The target is ribonuclease P protein subunit p29 from Phlebotominae.

Target sequence: MSSKHFICQRKGVSLDDAEMLHDLWSQYAEGFLKQHNINEDNVKSRSDLKDIVQKMELIGAKIEIKKAKCSSIVGTRGIIIMDSKNMLTLVNLAGRVIHLPKIDCVFEMSIGNLTLLVFGKFLTMRIADRCVKTYKNVLSHEL

Starting binder sequence: EKIYFADLEDPNMIGVRDEDGSITIVLVPDFPFSFESDEDGWVEITQEEFEEMLDELDLSDVFNQ

Folding the sequences together gives this model.
């Protein structure tokens, strides 16, 4: 067995690692928009942009939190390192890990000359997202 | 000058084009507005209309910069 595999699994995600992910993501994002024929001149008429962004890979995206339930993290800039159903995990510019619930946030993301303001709940509304209330939730009626 | 716009076909997008050609778009998840016509893709709107839409989305302070 290779010892390098063991070593890779023990390393955490540093800011340097996150910045490498961002460099790769930036190339991906520019190419992704080109493949969908999206540019500054036609984006106003692309009603499908919402659906396209929902399908984008977000790992490596650099974002700024514009609104969040926890106001202390508003204004935070970071690089997404994990994207789960209900959560984004970022490494901020100080190298700290931040967990951002999608449901109550708005973040800003730039691709070339295009800046997108994205509601985080927008990224939780997938095919399997609705069934949470098939039972009577007496003990913890969510909010 | 800045040019403010909204998507006519499905008003799930509003935005602004700045003088330098950069574009900012708000992707609206649950659009509470309607336009009388949604036939030609997009419409130019006034700054006042754009600001009213931002207020409805609770985004007025995001665009204060």
């Amino acid at each position: 067995m290779s010892s390098k595999h063991f070593i890779c699994q023990r390393k955490g995600v540093s800011l340097d690692d996150a910045e490498m992910l961002h460099d790769l993501w930036s190339q991906y994002a520019e190419g992704f928009l080109k493949q969908h024929n999206i540019n500054e001149d036609n984006v106003k008429s692309r009603s499908d942009l919402k659906d396209i962004v929902q399908k984008m890979e977000l790992i490596g995206a650099k974002i700024e939190i514009k609104k969040a339930k926890c106001s202390s993290i508003v204004g935070t800039r970071g690089i997404i390192i994990m994207d789960s159903k209900n959560m984004l995990t970022l490494v901020n510019l100080a190298g700290r890990v931040i967990h951002l619930p999608k449901i109550d946030c708005v973040f800003e993301m730039s691709i070339g000359n295009l800046t997108l303001l994205v509601f985080g709940k927008f990224l939780t509304m997938r095919i399997a997202d609705r069934c949470v209330k098939t039972y009577k939730n007496v003990l913890s009626h969510e909010l | 000058e800045k040019i403010y716009f909204a998507d006519l076909e499905d008003p799930n997008m509003i935005g602004v084009r700045d003088e330098d050609g950069s574009i900012t778009i708000v992707l609206v998840p649950d659009f509470p507005f309607s336009f009388e016509s949604d036939e030609d893709g997009w419409v130019e709107i006034t700054q006042e209309e754009f600001e009213e839409m931002l207020d409805e989305l609770d985004l007025s302070d995001v665009f204060n910069q």

All structures and effects described here come from computation, and none was measured by experiment.

As a result of the binder substitutions I25L and D58Y, predicted affinity decreases sharply. In the starting design, I25 lies in the third strand, pairs its backbone with target T115 and L117, and rests against target V43, L49 and L114. Loop residue D58 forms a salt bridge and a backbone hydrogen bond with target K67. The variant has no reliable modelled position on the target. Leucine favors a strand less than isoleucine does, and tyrosine removes a complementary charge, so either could contribute.

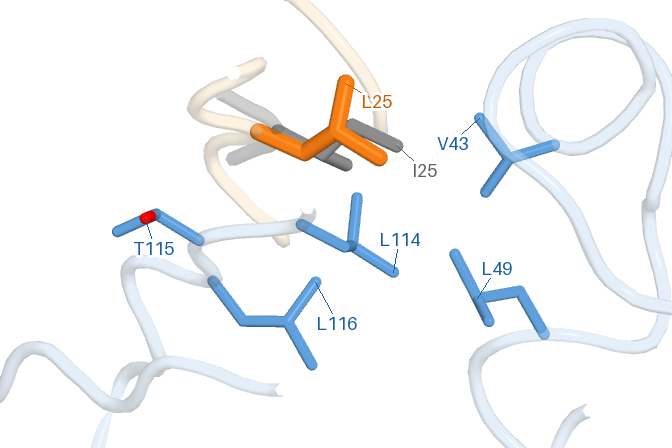
I25L beside target V43, L49 and L114 to L116, with the old side chain gray, the new one orange and target residues blue. The close-ups each come from a single predicted structure, whose polar contacts are dashed; the text goes by what most predictions agree on, which may be fewer bonds.

The expected effect of D10P, W42D and F63Y on affinity is strongly detrimental. Before substitution, loop residue D10 only grazes target S47, strand residue W42 lies against target K44 and S45, and helix residue F63 meets target L117. Afterward, the binder cannot be placed with confidence. Proline restricts the loop, aspartate replaces a large ring with a charge, and tyrosine brings a hydroxyl to a nonpolar contact, but their effects cannot be separated.

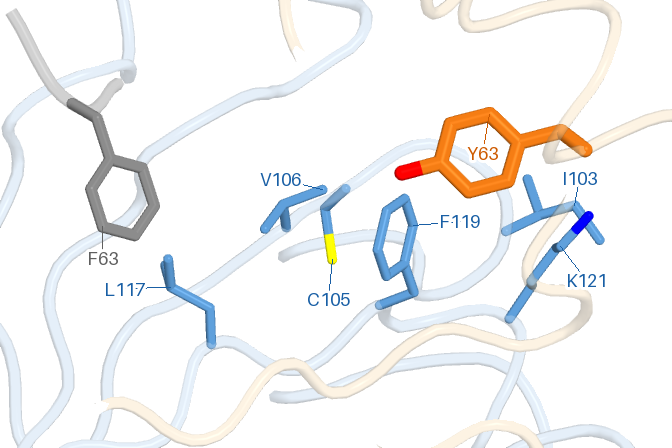
F63Y, overlaid on the earlier design's pose, near target V106, L117 and F119.

The E9L and P29L substitutions are predicted to compromise affinity. Both lie in loops. L9 sits more fully against target S47 than glutamate did, while L29 keeps target K121 but trades F119 for F122 and M125. Binder D10 gains a salt bridge with target K50, yet binder I25 and L27 lose target V43 and L49, respectively. The gains at the edges may not repay this loosening along the third strand.

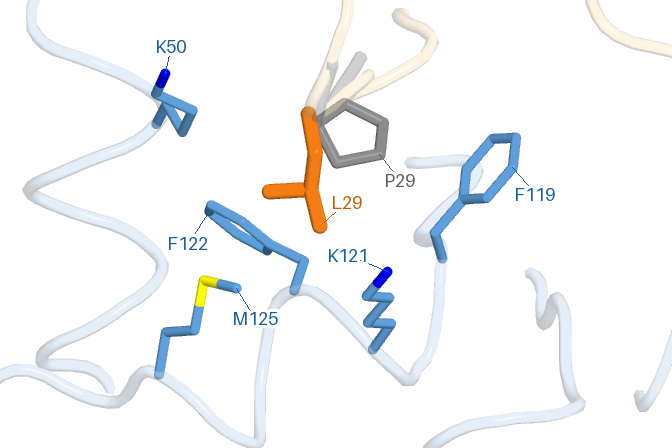
P29L near target F119, K121, F122 and M125.

The sequence containing P11N, M13F and I23V is predicted to bind more tightly. Loop position 11 has no lasting target contact before or after. In the second strand, F13 keeps methionine's contact with target K44 and exchanges L49 for R46. V23 loses target V43 but retains E40, L114 and the backbone pairing with N113 and T115. Binder R17, previously close to the like charge of target K44, now forms a salt bridge with target D41 and a hydrogen bond to the backbone of target E40. This better charge pairing may explain the gain, and all three substitutions are carried forward.

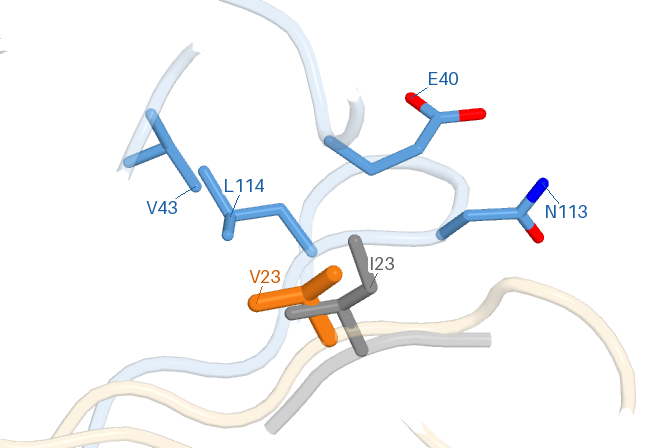
I23V among target E40, V43, N113 and L114.

As a result of I25V and V28P, predicted affinity increases. The shorter V25 keeps target V43 and its backbone pairing but gives up target L49 and L116, and binder L27 picks up the L116 contact. In the adjoining loop, P28 preserves valine's backbone hydrogen bond to target K50 and adds contact with target F119. Valine suits a strand, and proline may steady the loop against the aromatic ring. Both join the best design so far.

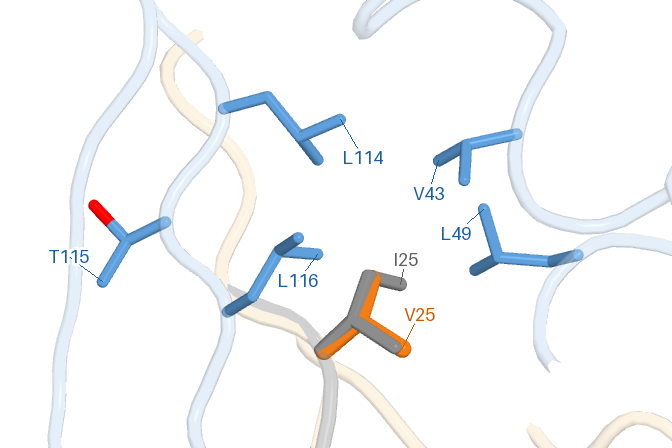
I25V near target V43, L49 and L114 to L116.

For N12P, S34E and F63V, the computed effect on affinity is severely detrimental. Loop residue N12 had a backbone hydrogen bond to target K50, loop residue S34 had no persistent contact, and F63 touched target L117. No dependable complex emerges for the variant. Valine may be too short to replace the ring at 63, although proline could also distort the loop at 12.

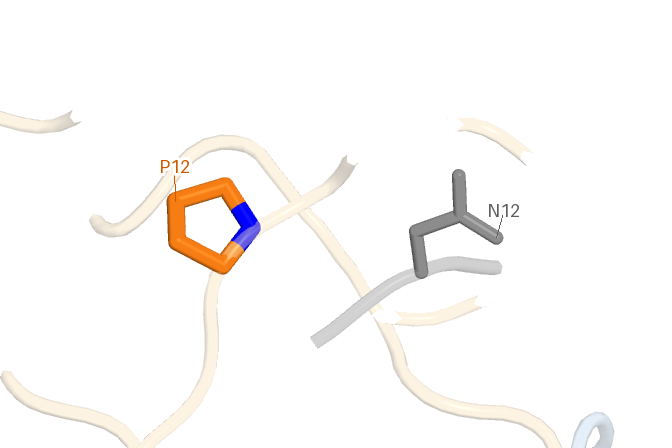
N12P, overlaid on the earlier design's pose, with no target residue close enough to draw.

The combination of N12P, F35V and F63V is predicted to compromise affinity greatly. Loop residue F35 makes no regular target contact, though shrinking it could disturb the binder's own fold. Again the binding position is uncertain, so the fate of the contacts with target K50 and L117 is unknown. Suspicion falls on the two substitutions shared with the previous variant.

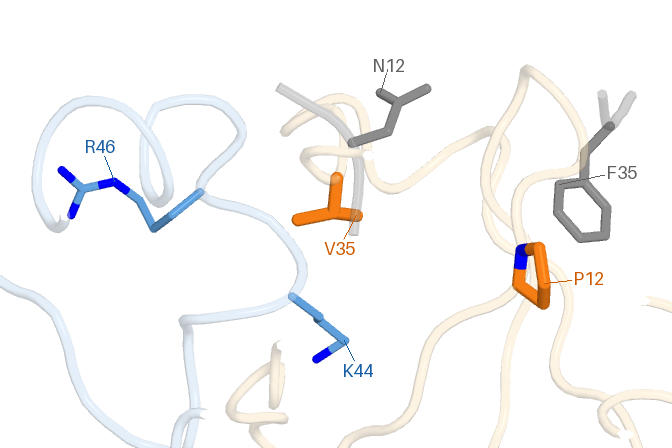
N12P and F35V, overlaid on the earlier design's pose, with target K44 and R46.

The sequence containing F5Y, E9H and F13P is expected to bind more loosely. Y5, in the first strand, still meets target K44, and H9 still meets target S47. P13, however, loses the contacts that phenylalanine makes with target R46 and L49 in the best design so far. Binder D7 also parts from target S47, and binder N12 loses its hydrogen bond to target K50. Proline lacks a backbone hydrogen donor and fits strands poorly, making it the likeliest cause.

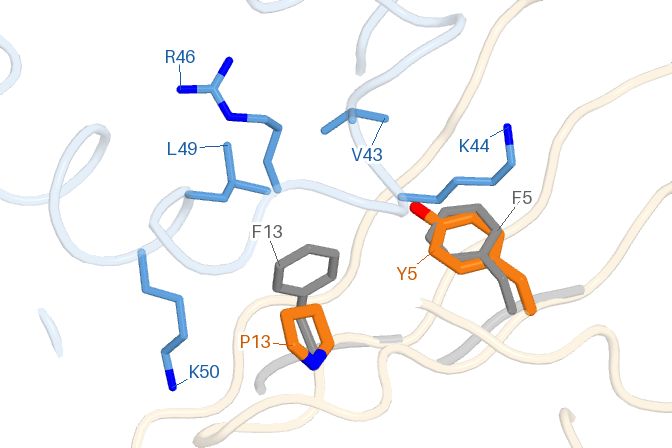
F13P and F5Y near target K44, R46, L49 and K50.

With V26I and D58G, predicted affinity holds at about the same level. I26, in the third strand, touches target L117 just as valine did. G58 loses the salt bridge with target K67 but keeps the backbone hydrogen bond. The charge at 58 therefore seems dispensable here, unless isoleucine compensates for it. Neither substitution is kept.

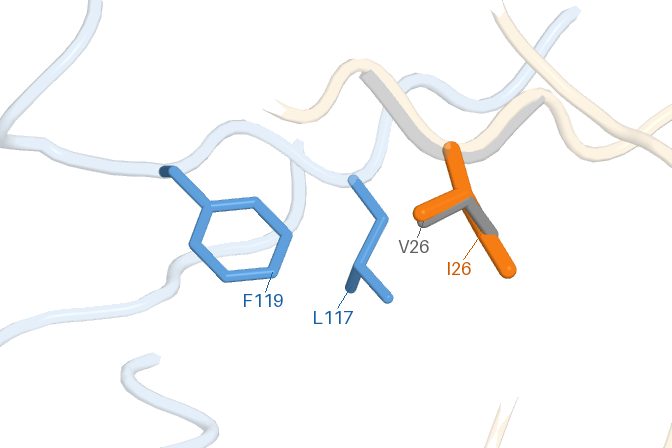
V26I beside target L117 and F119.

The predicted effect of D7M and W42A on affinity is beneficial. In the first strand, M7 gives up aspartate's hydrogen bond to target S47 but lies against both S45 and S47. A42 keeps target K44 while releasing S45. The flexible methionine may cover this surface better once the bulky tryptophan is gone. The pair is carried into the best design so far.

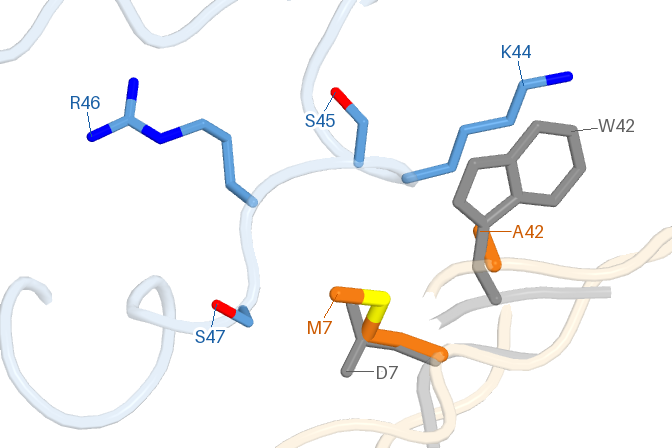
D7M and W42A along target K44 to S47.

The F13E and V23Y substitutions are predicted to compromise affinity severely. E13 still touches target L49 and hydrogen bonds to its backbone, but loses target K44. Y23 keeps the strand pairing and hydrogen bonds to the backbone of target E40, but loses target L114. Although binder E44 gains a salt bridge with target K44, binder R17 loses target E40 and D41, and binder N12 loses its bond to target K50. The new polar interactions apparently cannot replace the nonpolar fit and the bonds that are lost.

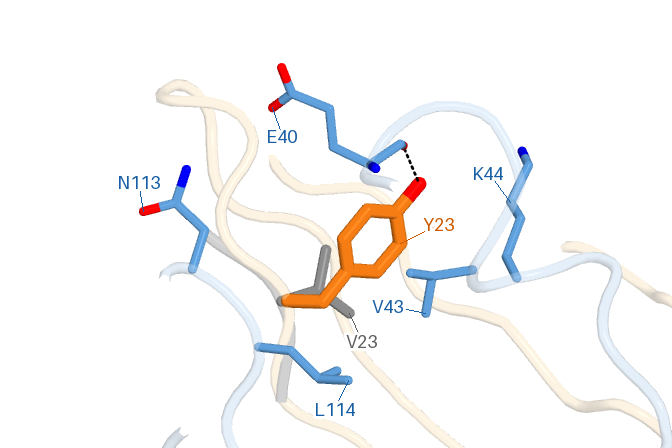
V23Y among target E40, V43, K44, N113 and L114.

The sequence containing E9S and E39D is expected to bind about as tightly. S9 merely brushes target S47, as glutamate did, and neither acid at loop position 39 has a lasting contact. Binder N11 loses a hydrogen bond to the backbone of target S47, and binder A42 loses target K44, with little apparent cost. The substitutions are not retained.

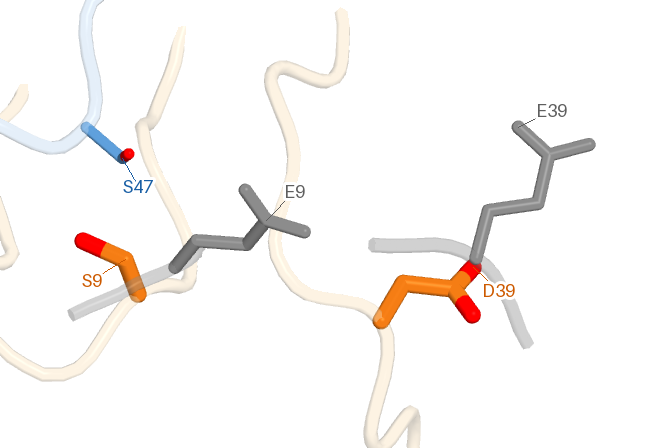
E9S and E39D, shown with target S47.

As a result of M7D, N12P and D58G, predicted affinity decreases. D7 hydrogen bonds to target S47 but loses methionine's contact with target S45. G58 again drops the salt bridge with target K67. P12 keeps the backbone hydrogen bond to target K50, so proline here is compatible with a modelled complex. By inference, F63V becomes the stronger suspect in the two earlier variants containing N12P.

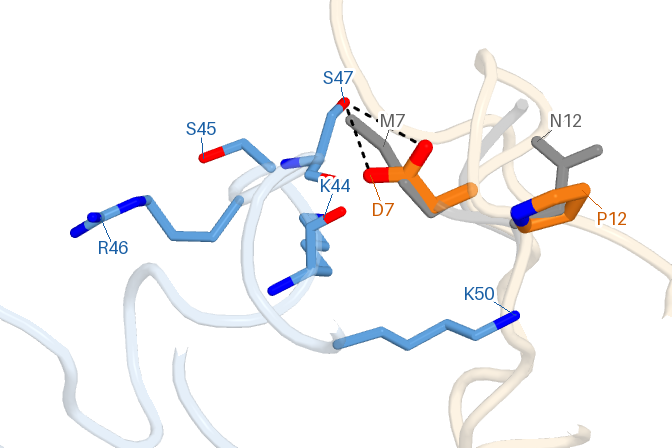
M7D and N12P near target K44 to S47 and K50.

The expected effect of F5L, E9R and D30W on affinity is strongly detrimental. F5 had rested on target K44, while loop residues E9 and D30 only skimmed target S47 and K121, respectively. The variant finds no convincing placement, so contacts cannot explain the result. Possible causes include losing the ring at 5 and removing two negative charges near a lysine-rich surface.

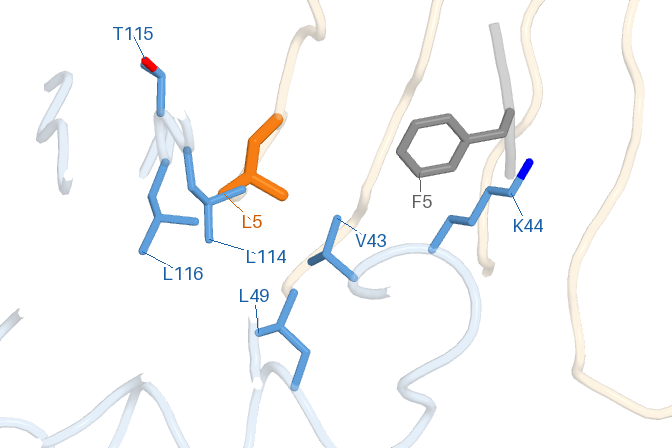
F5L, overlaid on the earlier design's pose, near target V43, K44 and L49.

The M7D and D58G pair is predicted to compromise affinity. D7 hydrogen bonds to target S47 but lacks methionine's close fit against S45 and S47. G58 retains only its backbone bond to target K67, and binder N12 loses its bond to target K50. Because D58G was tolerated alongside V26I, the loss of methionine is the more probable cause.

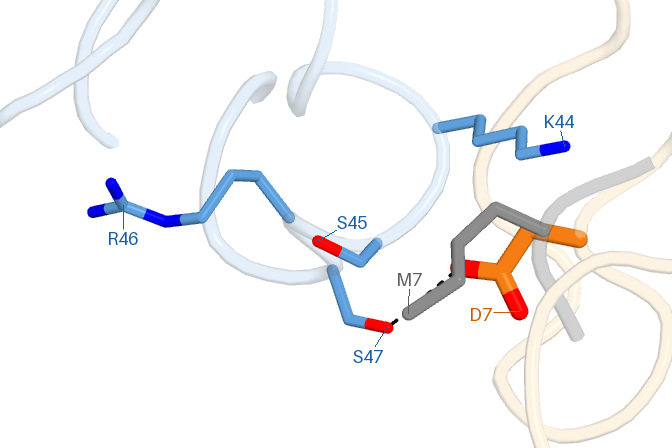
M7D along target K44 to S47.

The sequence containing N11G and V25I is predicted to bind far more loosely. N11 had touched target K50 and hydrogen bonded to the backbone of target S47, while V25 had met target V43 within the paired strand. The variant's position on the target is unresolved. Glycine removes a side chain and may loosen the loop. Isoleucine was accommodated at 25 in earlier designs, so any crowding would have to depend on the substitutions made since.

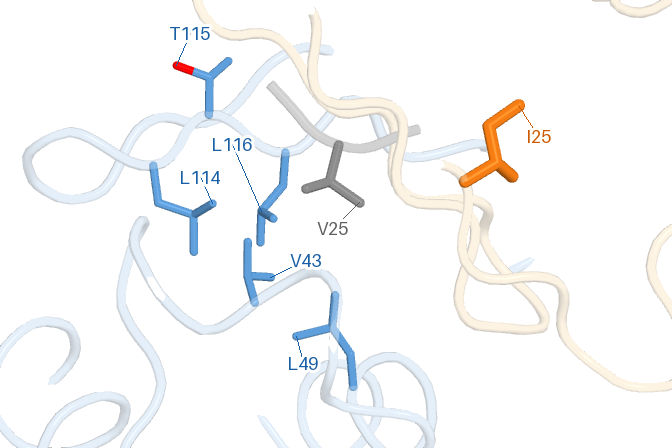
V25I, overlaid on the earlier design's pose, near target V43, L49 and L114 to L116.

The best design overall carries D7M, P11N, M13F, I23V, I25V, V28P and W42A. Its interface is modelled with confidence, and it is predicted to bind far better than the starting design.

Final binder sequence: EKIYFAMLEDNNFIGVRDEDGSVTVVLPPDFPFSFESDEDGAVEITQEEFEEMLDELDLSDVFNQ

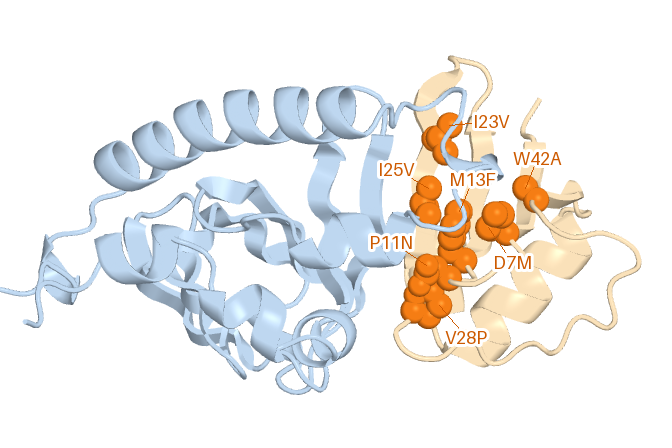
The final complex, with the target pale blue, the binder pale orange and side chains that differ from the start as orange spheres.

For this target, the predictions favor a binder strand, positions 23 to 27, whose backbone pairs with target N113, T115 and L117. Compact valines at 23 and 25 face target V43, and leucine at 27 reaches target L49 and V53. Prolines at 28 and 29 meet target F119, while binder L59 and F63 add nonpolar contacts with target V106, F119 and L117. Along target K44 to K50, the favored binder has phenylalanines at 5 and 13, methionine at 7 paired with alanine at 42, and asparagine at 11. Binder R17 complements target D41, whereas the salt bridge from binder D58 to target K67 appears optional.

The predictions argue against a bulky ring at 23, proline or glutamate at 13, a return to aspartate at 7, and tyrosine or valine at 63. Each was tried only alongside other substitutions, so these cautions remain inferences.